Student: Which surface of the target does this binder cover?

Tutor: Mainly a helix with exposed hydrophobic side chains, and the loops beside it. The target is an HTH araC/xylS-type domain-containing protein from Streptomycetaceae, possibly just one domain of it.

Student: Here is the target sequence: MVYLQRAGGQSQFSAPLQGPPPRSPALRTVVDRVMANPAGNHSLGELAGHLHLSPRHLTRLFREELSTTPARYVESIRFDIAKALLDQGHTATQAAFLAGFPSYESLRRVFARELSISPAAYQRRFSILLN

And the starting design, an 82-residue minibinder: ERRSLAELFRELFSRKLESESPEERARFDEYFRGAEEYLRESGLEDRFRAILADPEGRRRLYDSLRSPAEFNSAVYRLLARR

Structure prediction before any mutation:
Amino acid sequence: MVYLQRAGGQSQFSAPLQGPPPRSPALRTVVDRVMANPAGNHSLGELAGHLHLSPRHLTRLFREELSTTPARYVESIRFDIAKALLDQGHTATQAAFLAGFPSYESLRRVFARELSISPAAYQRRFSILLN
Amino acid sequence: ERRSLAELFRELFSRKLESESPEERARFDEYFRGAEEYLRESGLEDRFRAILADPEGRRRLYDSLRSPAEFNSAVYRLLARR
Repeated sequence: MVYLQRAGGQSQFSAPLQGPPPRSPALRTVVDRVMANPAGNHSLGELAGHLHLSPRHLTRLFREELSTTPARYVESIRFDIAKALLDQGHTATQAAFLAGFPSYESLRRVFARELSISPAAYQRRFSILLN
Repeated sequence: ERRSLAELFRELFSRKLESESPEERARFDEYFRGAEEYLRESGLEDRFRAILADPEGRRRLYDSLRSPAEFNSAVYRLLARR
């Protein structure tokens, strides 16, 4: 979801990323692009082309600086965004769509892999505990 | 009785899907069903159907989509238009 930033006011909410920002300007650009449009096309070829880098070079930057692949990194940003959307009260279906996952089932698989719980269980456990 | 949004998406993109691998067709279909579910749950299904009833709306959606990963963004951009 893209929000217009109003004049003289505060920007719309963006889910914060966990951990330190990448040092490379190219990698920071990738983070900014995914955060601004989580549902956009962030395939390796698309990102590399936009940055005027080869796919091999971009993959190497991710490996060296972030110890991950471009695809896994994009997924991690989308996962963080989905968690923030659940915290704001969106349904799991809404969180999946807005974060750029193709479906609820895609989001559910990431939650199962990363946290061993469903998006709904995550929402119940952490939303209740934080209030 | 009316055709689902996912069926309308498949019909709209049928020509593009013809040239895609079975794996890519399955990815498109996952995004089509995911968008349908989102629109239904959010109360936006009828609004989006109205957008697609206009040939310009169909053409914009068709022209904006180059890969499955772009579908959510393409749907959202059409909803944001006035």

Tutor: Binder helices 2 and 5 meet around the target's F97 and L98. Every structure and outcome here is computed, so the effects are plausible but unverified by measurement. We compare each variant with the working design, the best so far.

Student: Is the binder swap E70→L expected to enhance or reduce affinity?

Tutor: To reduce it greatly. E70, in helix 5, rests against the target's N41, and with leucine the model cannot place the binder reliably. That polar loop probably prefers a polar neighbour.

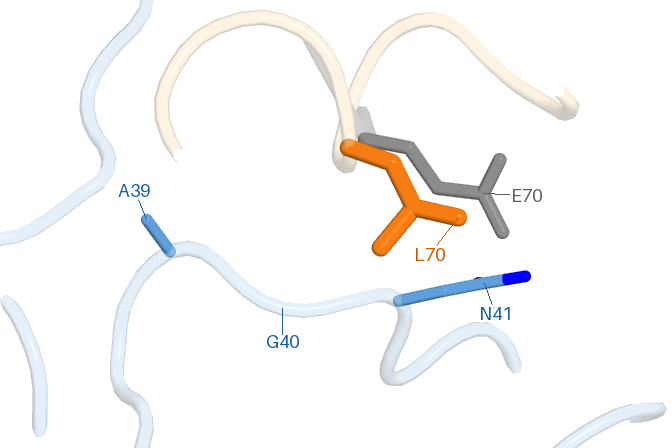
E70→L near target A39, G40 and N41, with the old side chain gray, the new one orange and target residues blue. Here and below, any dashes link polar atoms that lie close in one sampled model; some don't hold up in repeat predictions, and the text doesn't count them.

Student: If A35→L were the only difference, would binding stay the same?

Tutor: No, it is predicted to fall sharply. A35, in helix 2, touches the target's F97, while the variant has no dependable pose. There may be room beside that ring for little more than a methyl group.

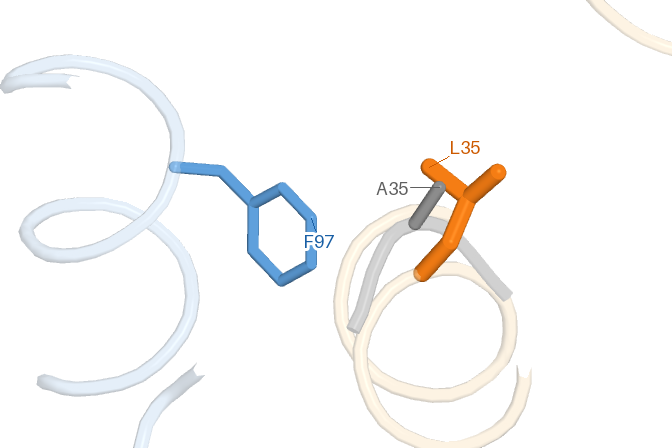
A35→L beside target F97.

Student: Would you expect Y38→H to loosen the binder's hold?

Tutor: Yes, substantially, in the model. Y38 reaches from helix 2 to the target's Q94, F97 and L98. Histidine leaves the binding position uncertain, perhaps because its smaller, more polar ring covers this greasy patch poorly.

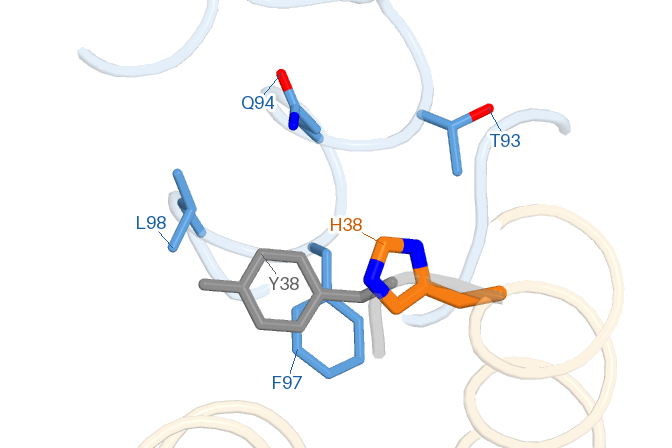
Y38→H with target T93, Q94, F97 and L98.

Student: Would N72→S help or hurt?

Tutor: It is predicted to hurt badly. From helix 5, N72 hydrogen-bonds to the target backbone at F97 and F101 and lies against F97. No reliable complex emerges with serine, which is probably too short to bridge both sites.

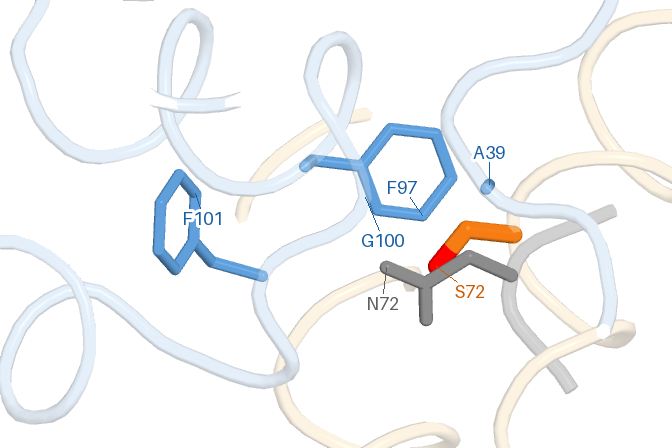
N72→S near target A39, F97, G100 and F101.

Student: Should N72→W raise or lower affinity?

Tutor: A large drop is expected, with no clear pose. Tryptophan has reach, but lacks the compact amide that makes those backbone bonds. Both swaps suggest a need for precise polar geometry.

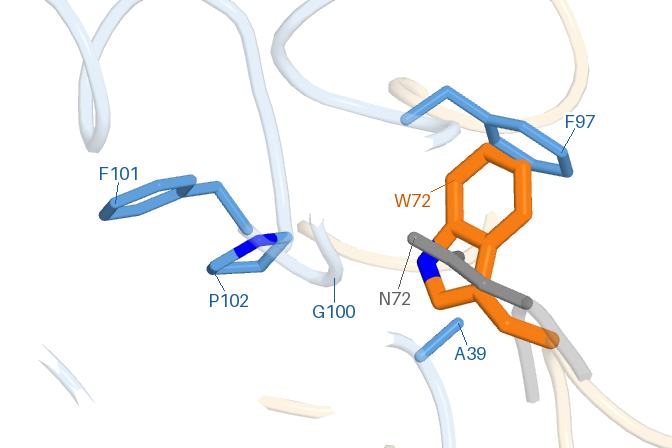
N72→W laid onto the earlier design's pose, with target A39, F97, G100, F101 and P102.

Student: With Y38→M alone, would binding be unchanged?

Tutor: No, predicted binding decreases, and the placement becomes doubtful. Methionine is hydrophobic, but its flexible chain may be a poor substitute for a flat ring against the target's F97 and L98.

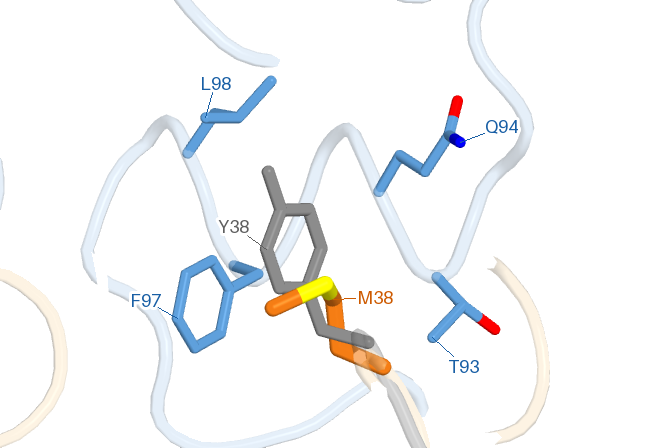
Y38→M with target T93, Q94, F97 and L98.

Student: Would Y31→W weaken the grip?

Tutor: Yes, the modelled grip is far weaker. Y31, in helix 2, leans on the target's P102. Tryptophan yields no trustworthy arrangement, possibly because its broad, rigid rings fit that loop badly.

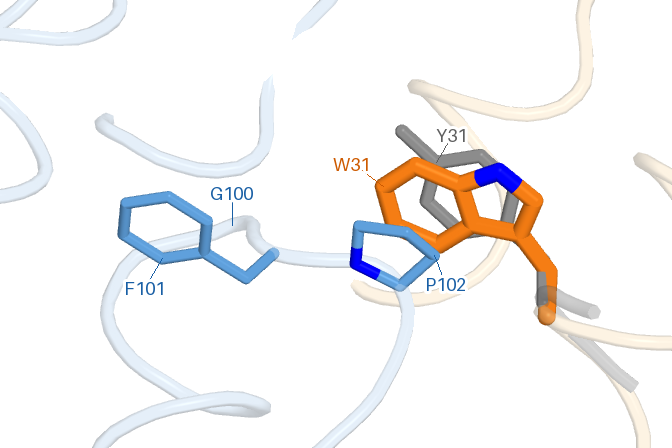
Y31→W near target G100, F101 and P102.

Student: Does Y76→F help or harm the interaction?

Tutor: Neither, really, in the prediction. Both rings contact the target's L98 from helix 5, so the hydroxyl seems dispensable. The working design keeps tyrosine.

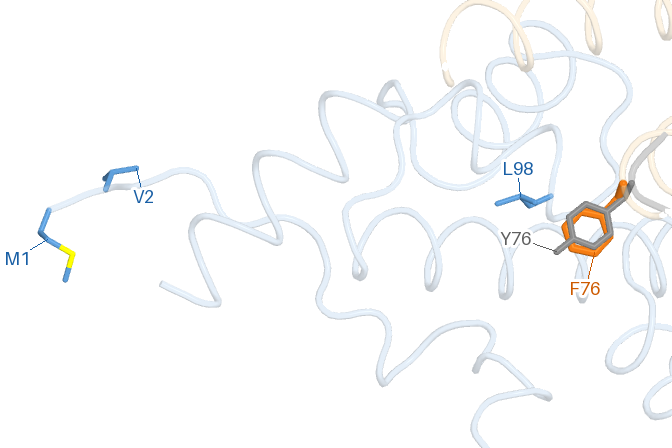
Y76→F with target M1, V2 and L98.

Student: Is Y38→W likely to enhance or reduce affinity?

Tutor: It is expected to reduce it. Tyrosine's fit against the target's Q94, F97 and L98 gives way to an uncertain pose. Being aromatic is apparently not enough, and ring size may matter too.

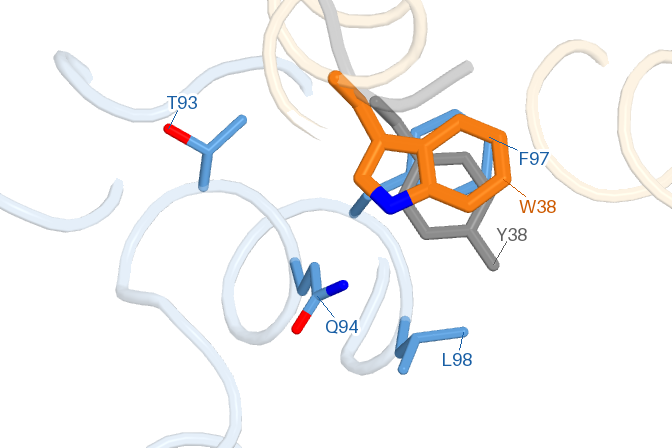
Y38→W with target T93, Q94, F97 and L98.

Student: If only E30→F changed, would binding hold steady?

Tutor: No, computed binding falls steeply. E30, in helix 2, touches the target's P102 and S103 and hydrogen-bonds to S103 and S106. Phenylalanine cannot make those bonds, which may be why no firm pose appears.

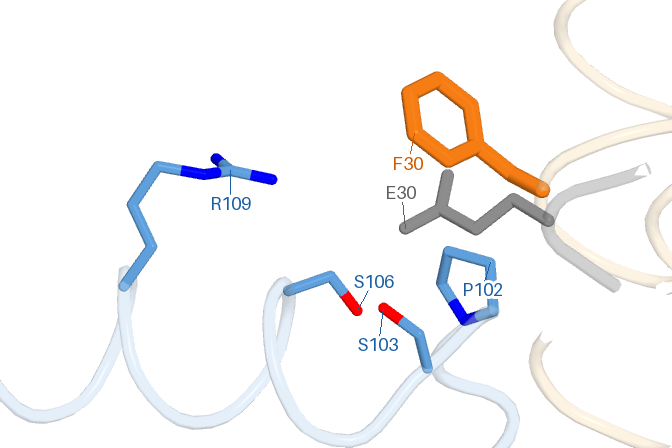
E30→F near target P102, S103, S106 and R109.

Student: Would you expect E37→A to loosen the hold?

Tutor: No, the predicted hold tightens greatly. In helix 2, glutamate lies against the target's T93, whereas alanine only grazes it, and the binder's E41 loses its hydrogen bond to T93. These contacts don't explain the gain, though alanine does generally favor helices. The working design now carries A37.

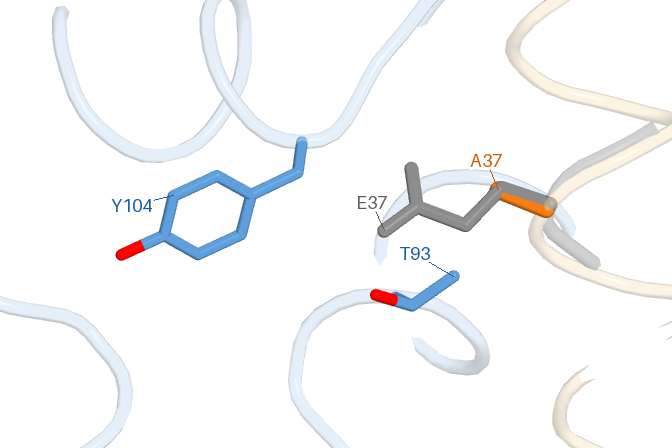
E37→A with target T93 and Y104.

Student: Would Y31→R help or hurt?

Tutor: It helps, according to the model. Arginine keeps the contact with the target's P102 and adds a hydrogen bond to the backbone of G100. That bond may outweigh the repulsion from the target's nearby R78. R31 joins the working design.

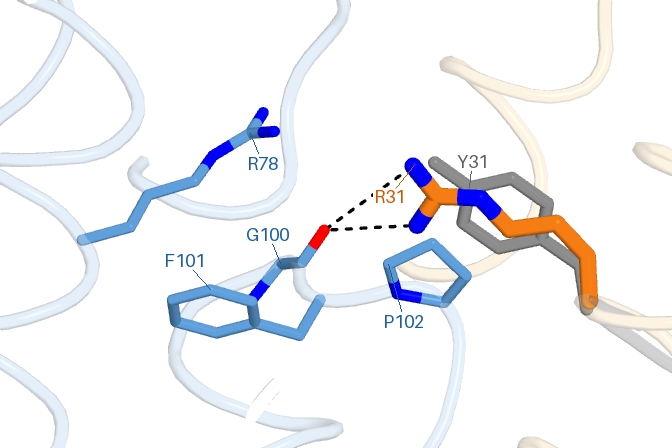
Y31→R with target R78, G100, F101 and P102.

Student: Which way should Y38→D move affinity?

Tutor: Far downward, by prediction, leaving no credible pose. Aspartate is short and charged, so it would presumably be costly to bury where tyrosine covers the target's F97 and L98.

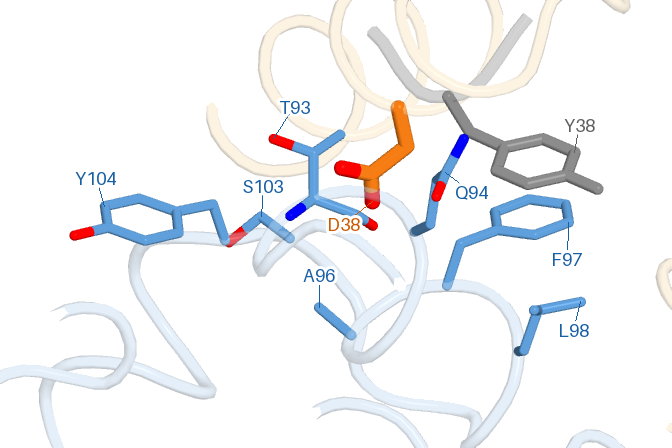
Y38→D laid onto the earlier design's pose, with target T93, Q94, A96, F97, L98, S103 and Y104.

Student: If E41→D were the sole change, would binding remain the same?

Tutor: Yes, roughly, as modelled. From helix 2, both acids touch the target's T91 and T93 and hydrogen-bond to T91. Aspartate adds a bond to Q94 with no evident benefit, so E41 stays.

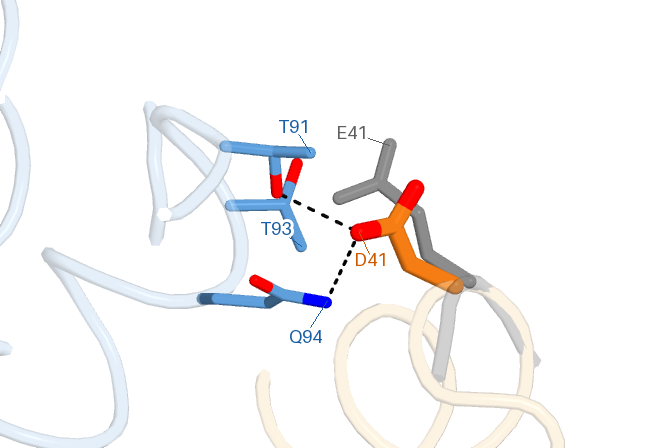
E41→D with target T91, T93 and Q94.

Student: Would E30→F loosen the hold of the present working design?

Tutor: Yes, the predicted loss is again large. Here E30 hydrogen-bonds to the target's S103 and forms a salt bridge with R109. Phenylalanine can do neither, and its pose is unresolved. This spot seems to need a polar partner in both backgrounds.

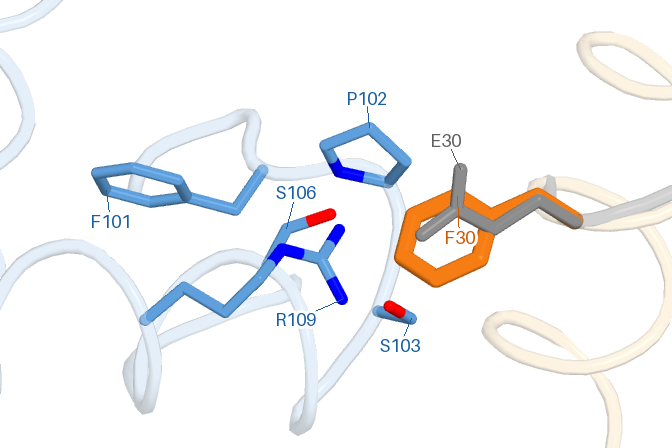
E30→F laid onto the earlier design's pose, with target F101, P102, S103, S106 and R109.

Student: Does A37→V help or hinder?

Tutor: It is predicted to hinder severely. Like alanine, valine only brushes the target's T93, but other contacts vanish: binder A35 with F97, Y38 with L98, and E41's hydrogen bond to T91. A branched side chain may disturb how helix 2 sits. A37 stays.

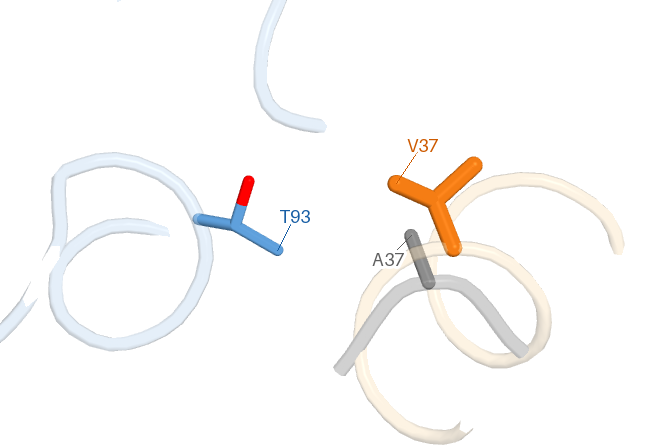
A37→V beside target T93.

Student: Is Y76→L expected to enhance or reduce affinity?

Tutor: To enhance it. Tyrosine contacts the target's L98, while leucine reaches both F97 and L98. The binder's S73 also gains a backbone-to-backbone hydrogen bond with target A39. Leucine may let helix 5 settle more snugly than either ring does, and it enters the working design.

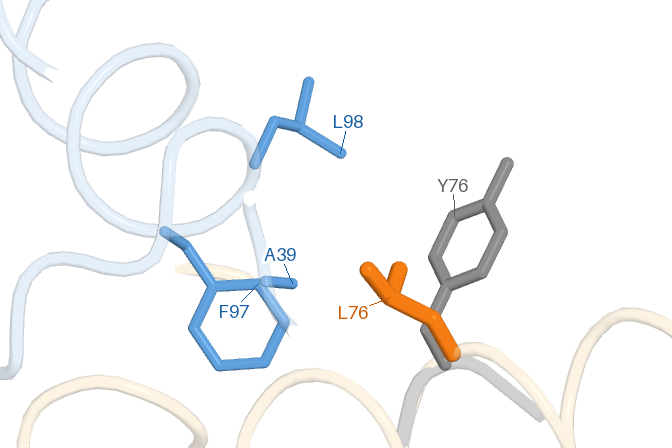
Y76→L with target A39, F97 and L98.

Student: With Y38→F as the only difference, would binding stay level?

Tutor: Yes, it is predicted to stay about the same. Phenylalanine keeps the contacts with the target's Q94, F97 and L98, although binder S73 loses its backbone bond to A39. The six-membered ring appears to matter more than the hydroxyl. Y38 is retained.

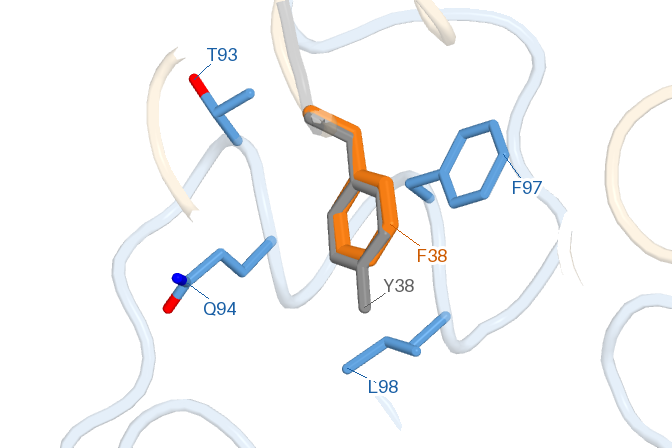
Y38→F with target T93, Q94, F97 and L98.

Student: Which design is best overall?

Tutor: The one carrying E37→A, Y31→R and Y76→L. It is predicted to bind far better than the start, with a confidently modelled interface.

Its sequence is: ERRSLAELFRELFSRKLESESPEERARFDERFRGAEAYLRESGLEDRFRAILADPEGRRRLYDSLRSPAEFNSAVLRLLARR

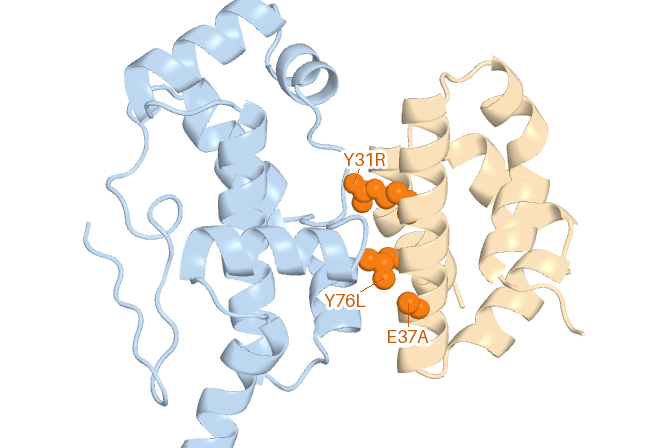
The whole final complex, with the target pale blue, the binder pale orange and side chains that differ from the start as orange spheres.

Student: So what does this target want from a binder?

Tutor: The predictions favor a close hydrophobic fit around the target's F97 and L98: alanine at binder position 35, tyrosine or phenylalanine at 38, and leucine at 76. V75 also contacts F97, but is untested.

Around that core, they favor polar side chains. Binder N72 bonds to the target backbone at F97 and F101, R31 to the backbone at G100, E30 to S103 and E70 to N41. Either acid serves at binder position 41, beside target T91. At 37, alanine is preferred despite making almost no contact.

They argue against replacing E30 or E70 with the hydrophobic residues tried, putting serine or tryptophan at 72, tryptophan at 31, leucine at 35 or valine at 37, and straying from a six-membered ring at 38.